# Design review: a nanobody against a Symploca DUF4189 protein

The target was a DUF4189 domain-containing protein from unclassified Symploca.

Target sequence: MDKLTPFCLATTLLAVATPAALAGNATNSPLDCQESGDTIQLMGSSDPSTKTEIFRWEKNIFPGDSAENLCEQTIENLTAAVSYGEVGEENFYLRIAKNAGVNNLCLATIDSECRRILFELLPNQTQPVEAYLKRKYSVASATDERGFERGSYRVRSRFLFWQQ

Starting nanobody, numbered sequentially along the chain: QVQLQESGGGLVQAGGSLRLSCAASGSTFSIVAMGWYRQAPGKEREQVAGILNTGVIKYADSVKGRFTISRDNDTVYLQMNSLKPEDTAVYYCAALSLTRGGREGLEYYWGQGTQVTVSS

Folding the sequences together gives this model.
């Protein structure tokens, strides 16, 4: 009779004093524009360590300050979409849609090709953007099988509280 | 702008229960979602549960049926039942808030965390 005392540690942890506890609450931005070489990237994340590219603008297609300006405009429009409940809990859809004769990159829903305009596309920008969307989101490709190249592109909600 | 304070963590036996609370203060009128994340030693932080201003509630598959999130004004709660050793982690309250003006748009705010330890 000499054996193991089951050592059930009632280890009351010492106070958890982390740097965050001493410095107050931390923050991070779920949507952010980054410059990378000749591109501007819209990055999404609920956690800064796991950022994912949502969209990018090539500066040779979007010259001058337009790439950065359109990225910031897209953040504003996506933020408004969240505020008005236009973004689904898990994902949203991107679609190129014509409004009053002008092509736009849109936030789409099942019932609307363009629930909210993200930014306007010039004629020389439409095909390159559609090619990017098709390449980037081909696994979660458009729900419109007959208009595959112009269909909706499913994007997981990388920046909302709940991700998939 | 938004400050979050968690409480209710502690040590509990497997099969037991704990209730976490998180009080938000500051400019809370801009909060569009609140919820809970957790981080176990050596693991990445993971989402546990969230509640949107629309009333929609989401759970991680690993806690569904055992955990219940609720919100009363600017306080969010996590009722944790049937606790398992795998639930041992630091639990963080989080809030997603609209930022004022400019280019920021949305911001996550994080609490300091509360330790939950589930012994066998």
């Amino acid at each position: 009779m000499d054996k193991l005392t089951p050592f059930c540690l009632a280890t009351t942890l010492l106070a958890v004093a982390t740097p965050a506890a001493l410095a107050g609450n931390a923050t991070n931005s779920p949507l952010d524009c980054q410059e990378s070489g000749d591109t501007i990237q819209l990055m999404g994340s609920s956690d800064p360590s796991t950022k994912t590219e949502i969209f990018r603008w090539e500066k040779n297609i979007f010259p001058g300050d337009s790439a950065e300006n359109l990225c910031e405009q897209t953040i504003e429009n996506l933020t408004a979409a969240v505020s008005y409940g236009e973004v689904g809990e898990e994902n949203f859809y991107l679609r190129i849609a014509k409004n009053a004769g002008v092509n736009n990159l849109c936030l789409a829903t099942i019932d609307s090709e363009c629930r909210r305009i993200l930014f306007e596309l010039l004629p020389n920008q439409t095909q390159p953007v559609e090619a990017y969307l098709k390449r980037k989101y081909s696994v979660a490709s458009a729900t419109d099988e007959r208009g595959f190249e112009r269909g909706s592109y499913r994007v997981r909600s990388r920046f909302l509280f709940w991700q998939q | 702008q938004v400050q979050l304070q968690e409480s209710g963590g502690g040590l509990v036996q497997a099969g037991g229960s704990l209730r976490l609370s998180c009080a938000a203060s500051g400019s809370t009128f801009s909060i569009v979602a609140m919820g809970w994340y957790r981080q176990a030693p050596g693991k990445e932080r993971e989402q546990v549960a969230g509640i949107l201003n629309t009333g929609v509630i989401k759970y991680a598959d690993s806690v569904k049926g055992r955990f219940t999130i609720s919100r009363d004004n600017d306080t969010v709660y996590l009722q944790m039942n049937s606790l398992k050793p795998e639930d041992t982690a630091v639990y963080y309250c989080a809030a997603l808030s609209l930022t004022r003006g400019g280019r920021e748009g949305l911001e996550y705010y994080w609490g300091q965390g509360t330790q939950v330890t589930v012994s066998s």

All structures and binding effects described here were computed predictions, and none was measured.

## CDR3 and the target's Ala26–Pro30 loop

The first mutant combined F29S in CDR1 with G105T, E107K and Y108W in CDR3. Predicted affinity fell sharply from that of the starting design, and no reliable complex could be modelled. Binder Tyr108 had linked two target loops, pairing backbones with Asn28 and hydrogen-bonding to the main chain of Phe159, Leu160 and Phe161. Tryptophan is bulkier and lacks the hydroxyl, so it may have disrupted that link, although any of the four replacements could have contributed.

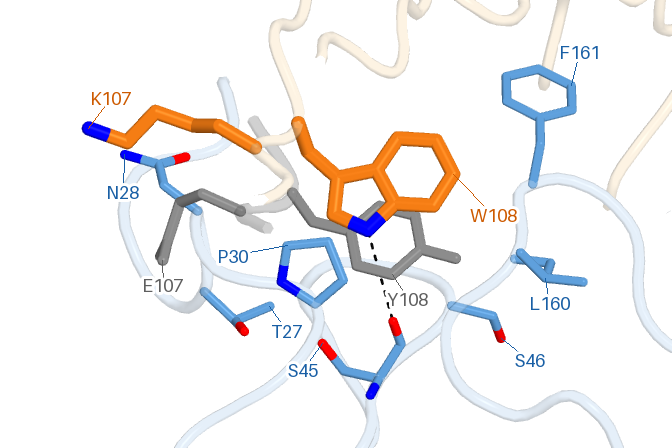
Y108W and E107K are shown near target Thr27, Asn28, Ser46 and Phe161, with old side chains gray, new ones orange and target residues blue. These views use one predicted model apiece and draw its polar contacts as dashes; the text goes by what most predictions agree on, which may be fewer bonds.

With Y59A in CDR2 and Y109L in CDR3, predicted binding was weaker. Binder Tyr109 had rested against target Thr27, whereas leucine only grazed Ala26; position 59 stayed at the fringe of target Trp162. Binder Lys58 also lost its salt bridge to target Glu90, and binder Glu107 let go of target Ser29. Either tyrosine may have helped hold its neighbours in place.

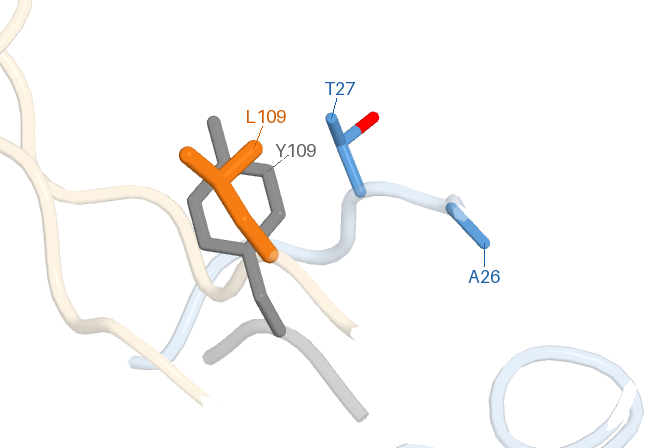
Y109L is shown beside target Ala26 and Thr27.

A mutant carrying G50L and L52F in CDR2 and G105P and Y108R in CDR3 was predicted to bind far more weakly. It had no dependable placement on the target. Flexible, charged arginine was probably a poor substitute for the ring of binder Tyr108, and leucine may have been too large where binder Gly50 had skimmed target Phe161.

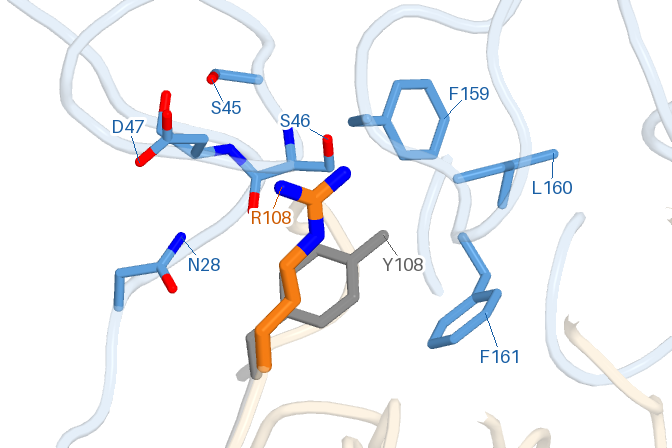
Y108R is laid onto the earlier design's pose, near target Asn28, Ser46 and Phe159 to Phe161.

Pairing M34F in CDR1 with E107H decreased predicted affinity. Binder Glu107 had lain along target Thr27 to Ser29, hydrogen-bonding to Asn28 and Ser29; histidine kept none of those bonds and only brushed the loop. Binder Trp110 also lost its backbone pairing with target Ala26, though binder Leu96 gained contact with target Pro30 and Phe161. Position 34 remained marginal, so a looser hold on the loop seemed the likelier cause.

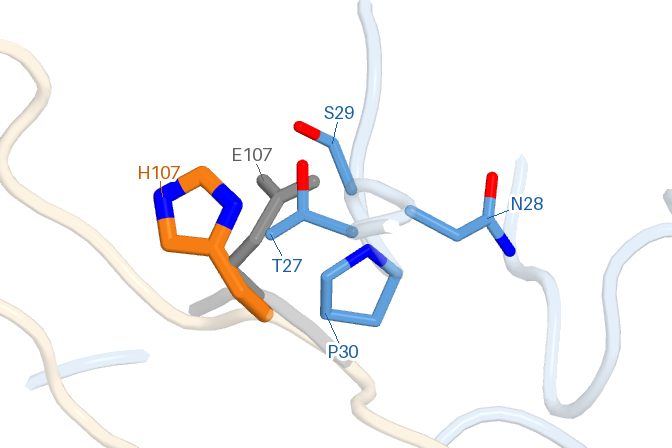
E107H is shown along target Thr27, Asn28, Ser29 and Pro30.

## CDR1 and CDR2 around target Phe161

G35S in CDR1 came with G105Y, and this mutant was expected to be a much weaker binder. No trustworthy complex emerged. Binder Gly35 had lightly touched target Phe161, as binder Gly105 had target Thr79. A polar serine may have suited the phenyl ring poorly, or tyrosine may have overcrowded CDR3.

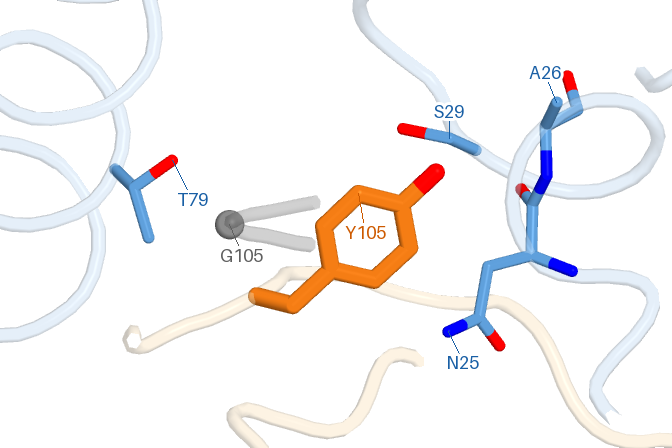
G105Y is shown with target Asn25, Ala26, Ser29 and Thr79.

Predicted affinity fell with A33V in CDR1 and Y59E. Valine lay against target Phe161 as alanine had, and glutamate, like tyrosine, scarcely reached target Trp162. The contacts did not explain the loss, and the starting design remained the running best.

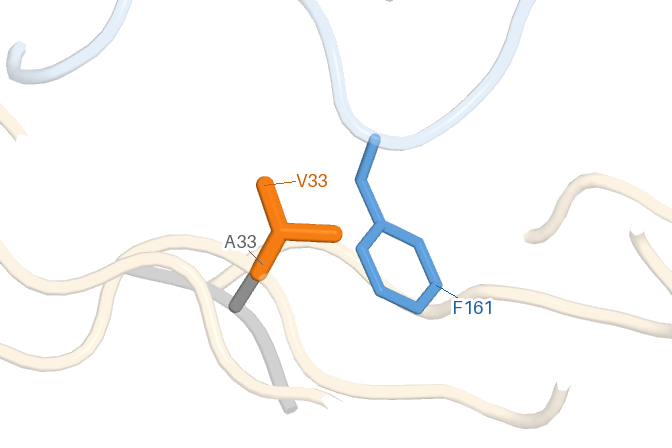
A33V is shown next to target Phe161.

The next mutant combined F29G, G35I, L52R and E107K, and predicted affinity rose. Binder Ile35 now pressed against target Phe161, while Arg52 reached target Glu89 and Phe161 where leucine had made no lasting contact. Binder Tyr37 and Ala94 gave up Phe161, with the tyrosine hydrogen-bonding to target Ser46 instead. Binder Lys107 kept only the contact with target Thr27, and binder position 29 stayed outside the interface.

Hydrophobic cover for the target's phenyl ring and a positive charge near its glutamate plausibly outweighed the hydrogen bonds lost at position 107, though no replacement was tested alone. All four were carried into the new running best.

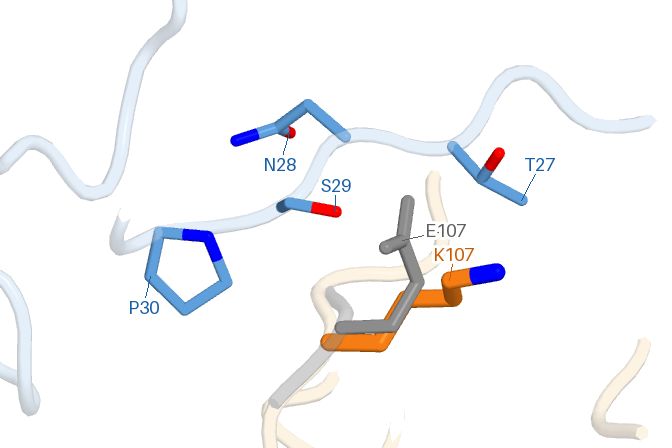
E107K is shown beside target Thr27 to Pro30.

Adding M34W and G105S gave a mutant predicted to bind more tightly, and it became the running best. Like their predecessors, binder Trp34 only grazed target Phe161 and binder Ser105 only grazed target Thr79. Nearby, binder Glu104 and Leu106 gained contact with Ala80 and Thr79 of the target helix, while binder Arg103 lost salt bridges to target Asp32 and Glu72. The benefit may have been indirect, through the way CDR3 settled on the helix.

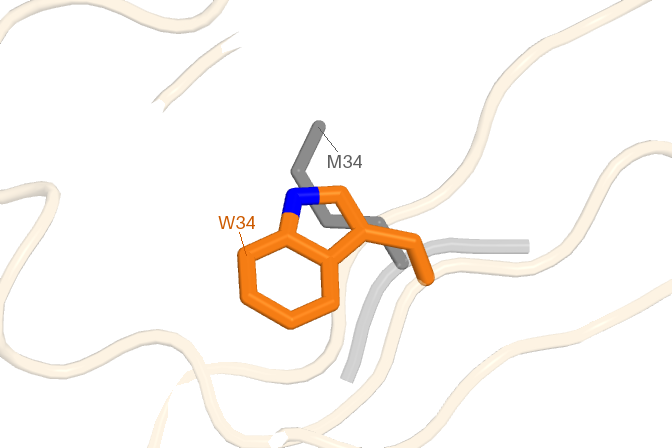
M34W is shown with no target residue close enough to be drawn.

## The target's Thr79–Ser83 helix and the surrounding loops

K58W in CDR2 together with E104V in CDR3 weakened predicted binding. The nanobody adopted a different pose. Binder Lys58 had formed a salt bridge with target Glu90 while lying against Phe161 and Trp162; tryptophan traded all of this for packing and a hydrogen bond at target Glu89. Binder position 104 moved from target Thr79, Ala80 and Ser83 to Glu72 and Ile75. Lysine's hydrocarbon stem and charged tip probably suited its aromatic and acidic neighbours better.

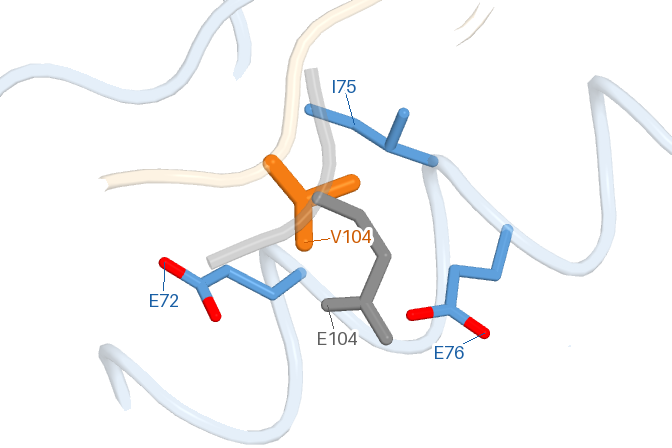
E104V is shown near target Glu72, Ile75 and Glu76, with the old binder laid onto the new pose.

Predicted affinity decreased steeply with the CDR3 replacements R100S and K107D. Serine lost the faint contact that binder Arg100 had made with target Ser83, while aspartate kept target Thr27 and added a hydrogen bond to Ser29. Elsewhere, binder Leu4 and Tyr37 lost hydrogen bonds to target Asn25 and Ser46. Removing two positive charges and adding a negative one may have been costly at a site with several acidic residues.

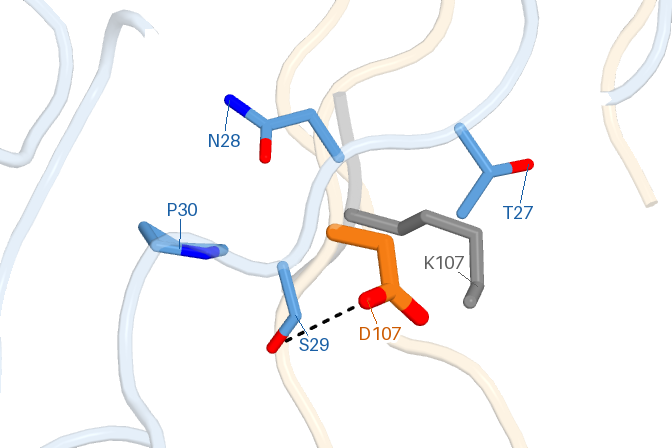
K107D is shown alongside target Thr27, Asn28, Ser29 and Pro30.

The mutant with K58M, Y59L, R100L and Y109V was expected to be a far weaker binder. In a shifted pose, methionine touched target Glu89 and Trp162 but, being uncharged, could not keep the salt bridge to Glu90. Binder Val109 only skimmed target Ala26 and Thr27, while binder Leu59 stayed peripheral and Leu100 made no stable contact. Binder Ile35 also came away from target Phe161, so the damage appeared widely spread.

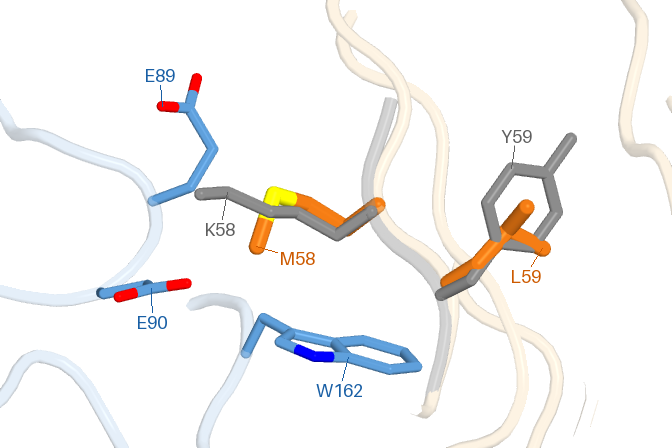
K58M and Y59L are shown near target Glu89, Glu90 and Trp162, with the old binder laid onto the new pose.

With L98Y and E104Y in CDR3, predicted binding was much weaker. Binder Leu98 had covered target Val82 and Ser83; tyrosine exchanged Val82 for Thr79. Binder Tyr104 left the helix for target Ser29. Although binder Arg103 regained its salt bridge to target Asp32, the framework lost packing against target Asp47 and Gln163. The two rings may have been too bulky to sit on the helix without disturbing distant contacts.

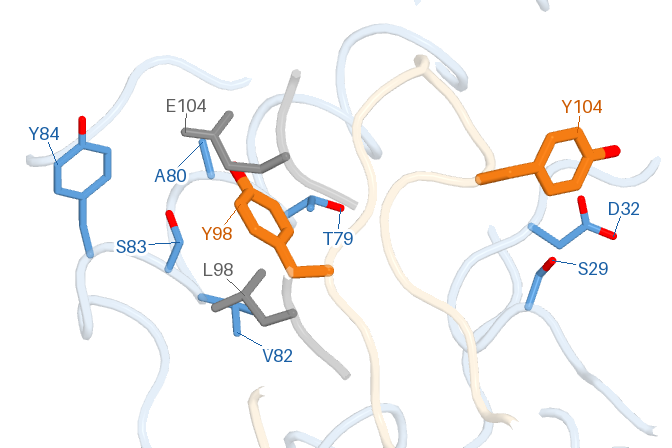
L98Y and E104Y are shown with target Ser29, Thr79, Val82 and Ser83.

## The CDRs facing target Phe161, Glu89 and Ser83

When I35Q was combined with G50W, predicted affinity fell far below that of the running best. The nanobody could not be placed with any certainty. Glutamine put a polar amide where isoleucine had met target Phe161, and tryptophan added great bulk where glycine had lain close to target Phe161 and Trp162. Either could have spoiled the fit around those rings.

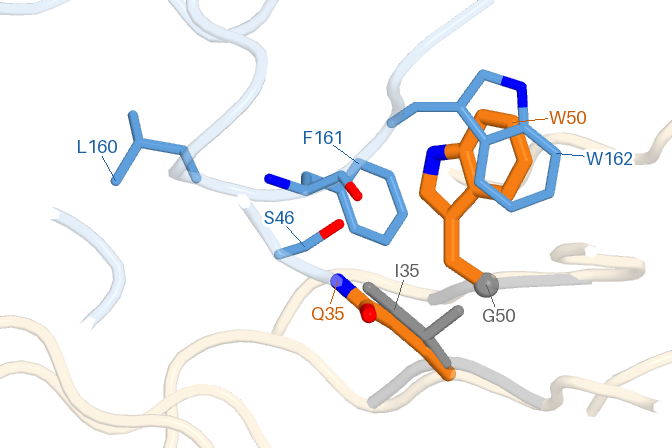
G50W and I35Q are laid onto the earlier design's pose, near target Ser46, Leu160, Phe161 and Trp162.

V56S in CDR2 and E104P increased predicted affinity, and both entered the running best. Binder Val56 had simply leaned on target Glu89, whereas serine hydrogen-bonded to it, a more natural match for a carboxylate. Binder Pro104 kept only target Ser83 of the glutamate's helix contacts. Proline may have stiffened CDR3 or helped by removing a negative charge, but its share could not be separated from serine's.

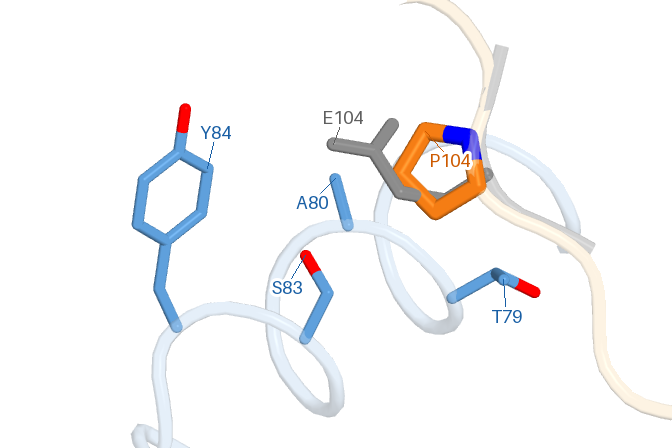
E104P is shown by target Thr79, Ala80, Ser83 and Tyr84.

A mutant with R52F and K107Y was predicted to bind much more weakly. In the running best, binder Arg52 held target Glu89 through a salt bridge and a hydrogen bond to its backbone. Phenylalanine still touched Glu89 and Phe161 but could make neither polar interaction. Binder Tyr107 left target Thr27 and only brushed Asn28 to Pro30, and binder Arg45 lost a salt bridge to target Asp47. New hydrophobic contacts from binder Ile35 and Leu96 apparently did not compensate.

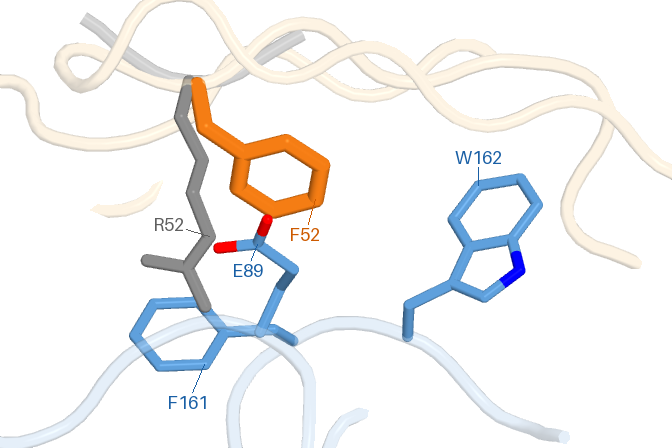
R52F is shown near target Glu89, Phe161 and Trp162, with the old binder laid onto the new pose.

R52F was also paired with P104L, and predicted affinity fell sharply. The pose moved: binder Phe52 kept target Phe161 but left Glu89 for Val82 and Ser83, while binder Leu104 slid to target Glu72, Ile75 and Glu76. Binder Ala33 and Ile35 both lost target Phe161. Two large losses sharing R52F suggested that the arginine was an anchor, although each involved a second replacement.

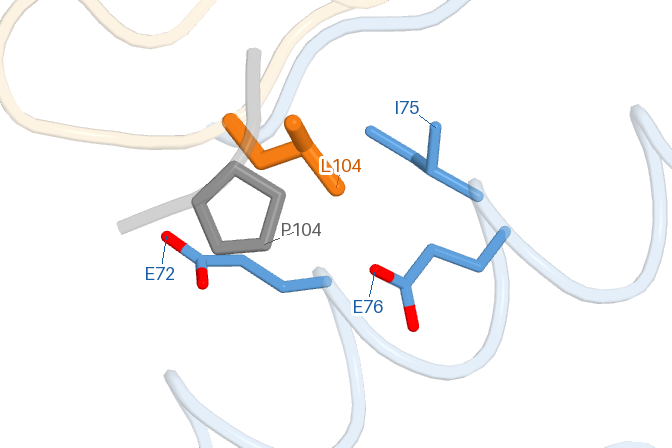
P104L is shown near target Glu72, Ile75 and Glu76, with the old binder laid onto the new pose.

Combining G50I, S56H, R100Y and P104N made predicted binding far weaker. No credible bound arrangement was found. In the running best, binder Ser56 had hydrogen-bonded to target Glu89, and binder Arg100 to the backbone of target Ser83, where binder Pro104 also rested. All these contacts were put at risk, and isoleucine at position 50 may have crowded target Phe161 and Trp162.

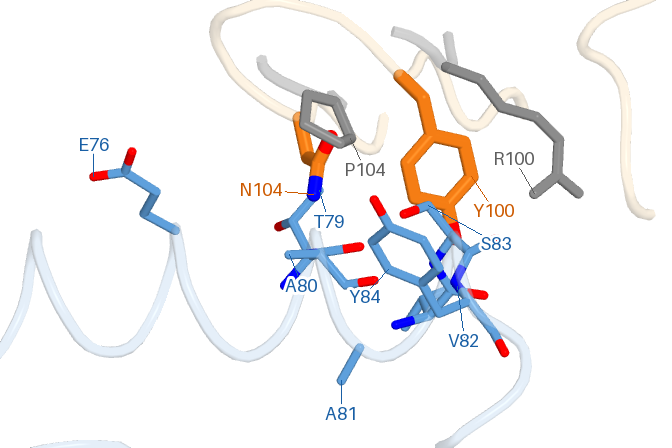
P104N and R100Y are laid onto the earlier design's pose, beside target Glu76 and Thr79 to Tyr84.

## The interface as a whole

The best design carried F29G, M34W, G35I, L52R, V56S, E104P, G105S and E107K. It was expected to be a much stronger binder than the starting nanobody, and its interface was modelled with confidence.

Final sequence: QVQLQESGGGLVQAGGSLRLSCAASGSTGSIVAWIWYRQAPGKEREQVAGIRNTGSIKYADSVKGRFTISRDNDTVYLQMNSLKPEDTAVYYCAALSLTRGGRPSLKYYWGQGTQVTVSS

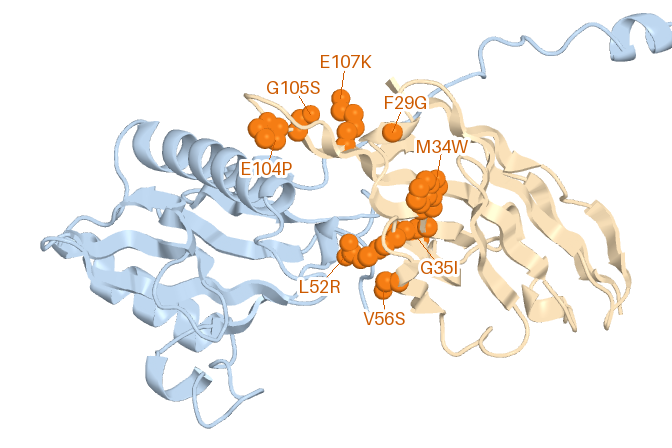
The whole final complex is shown with the target pale blue, the binder pale orange and side chains that differ from the start as orange spheres.

The predictions favored a close, largely hydrophobic fit around target Phe161, with binder Ala33 and Ile35 against the ring and Gly50 apparently leaving room. At target Glu89 and Glu90, they favored long, positive side chains at binder positions 52 and 58, supported by the small hydroxyl-bearing Thr54 and Ser56.

In CDR3, the preferred design set aliphatic Leu98 and Leu106 against the target helix, with Arg100 and compact Pro104 and Ser105 alongside. Binder Lys107, Tyr108, Tyr109 and framework Trp110 ran along target Ala26 to Asn28, and Tyr108 tied that loop to target Phe159 to Phe161. The binder's framework residues Tyr37, Arg45 and Gln47 added polar contacts with target Ser46 and Asp47.

Every mutant that enlarged binder Gly50 or replaced Tyr108 lacked a reliable complex, as did those with a polar residue at 35 or with threonine, proline or tyrosine at 105. Predicted binding was also weaker whenever binder Arg52, Lys58, Tyr59, Arg100 or Tyr109 was replaced, and valine, leucine or tyrosine at 104 accompanied displaced contacts and lower predicted affinity. The predictions argued for avoiding these replacements, with the caution that each was seen only in combination with others.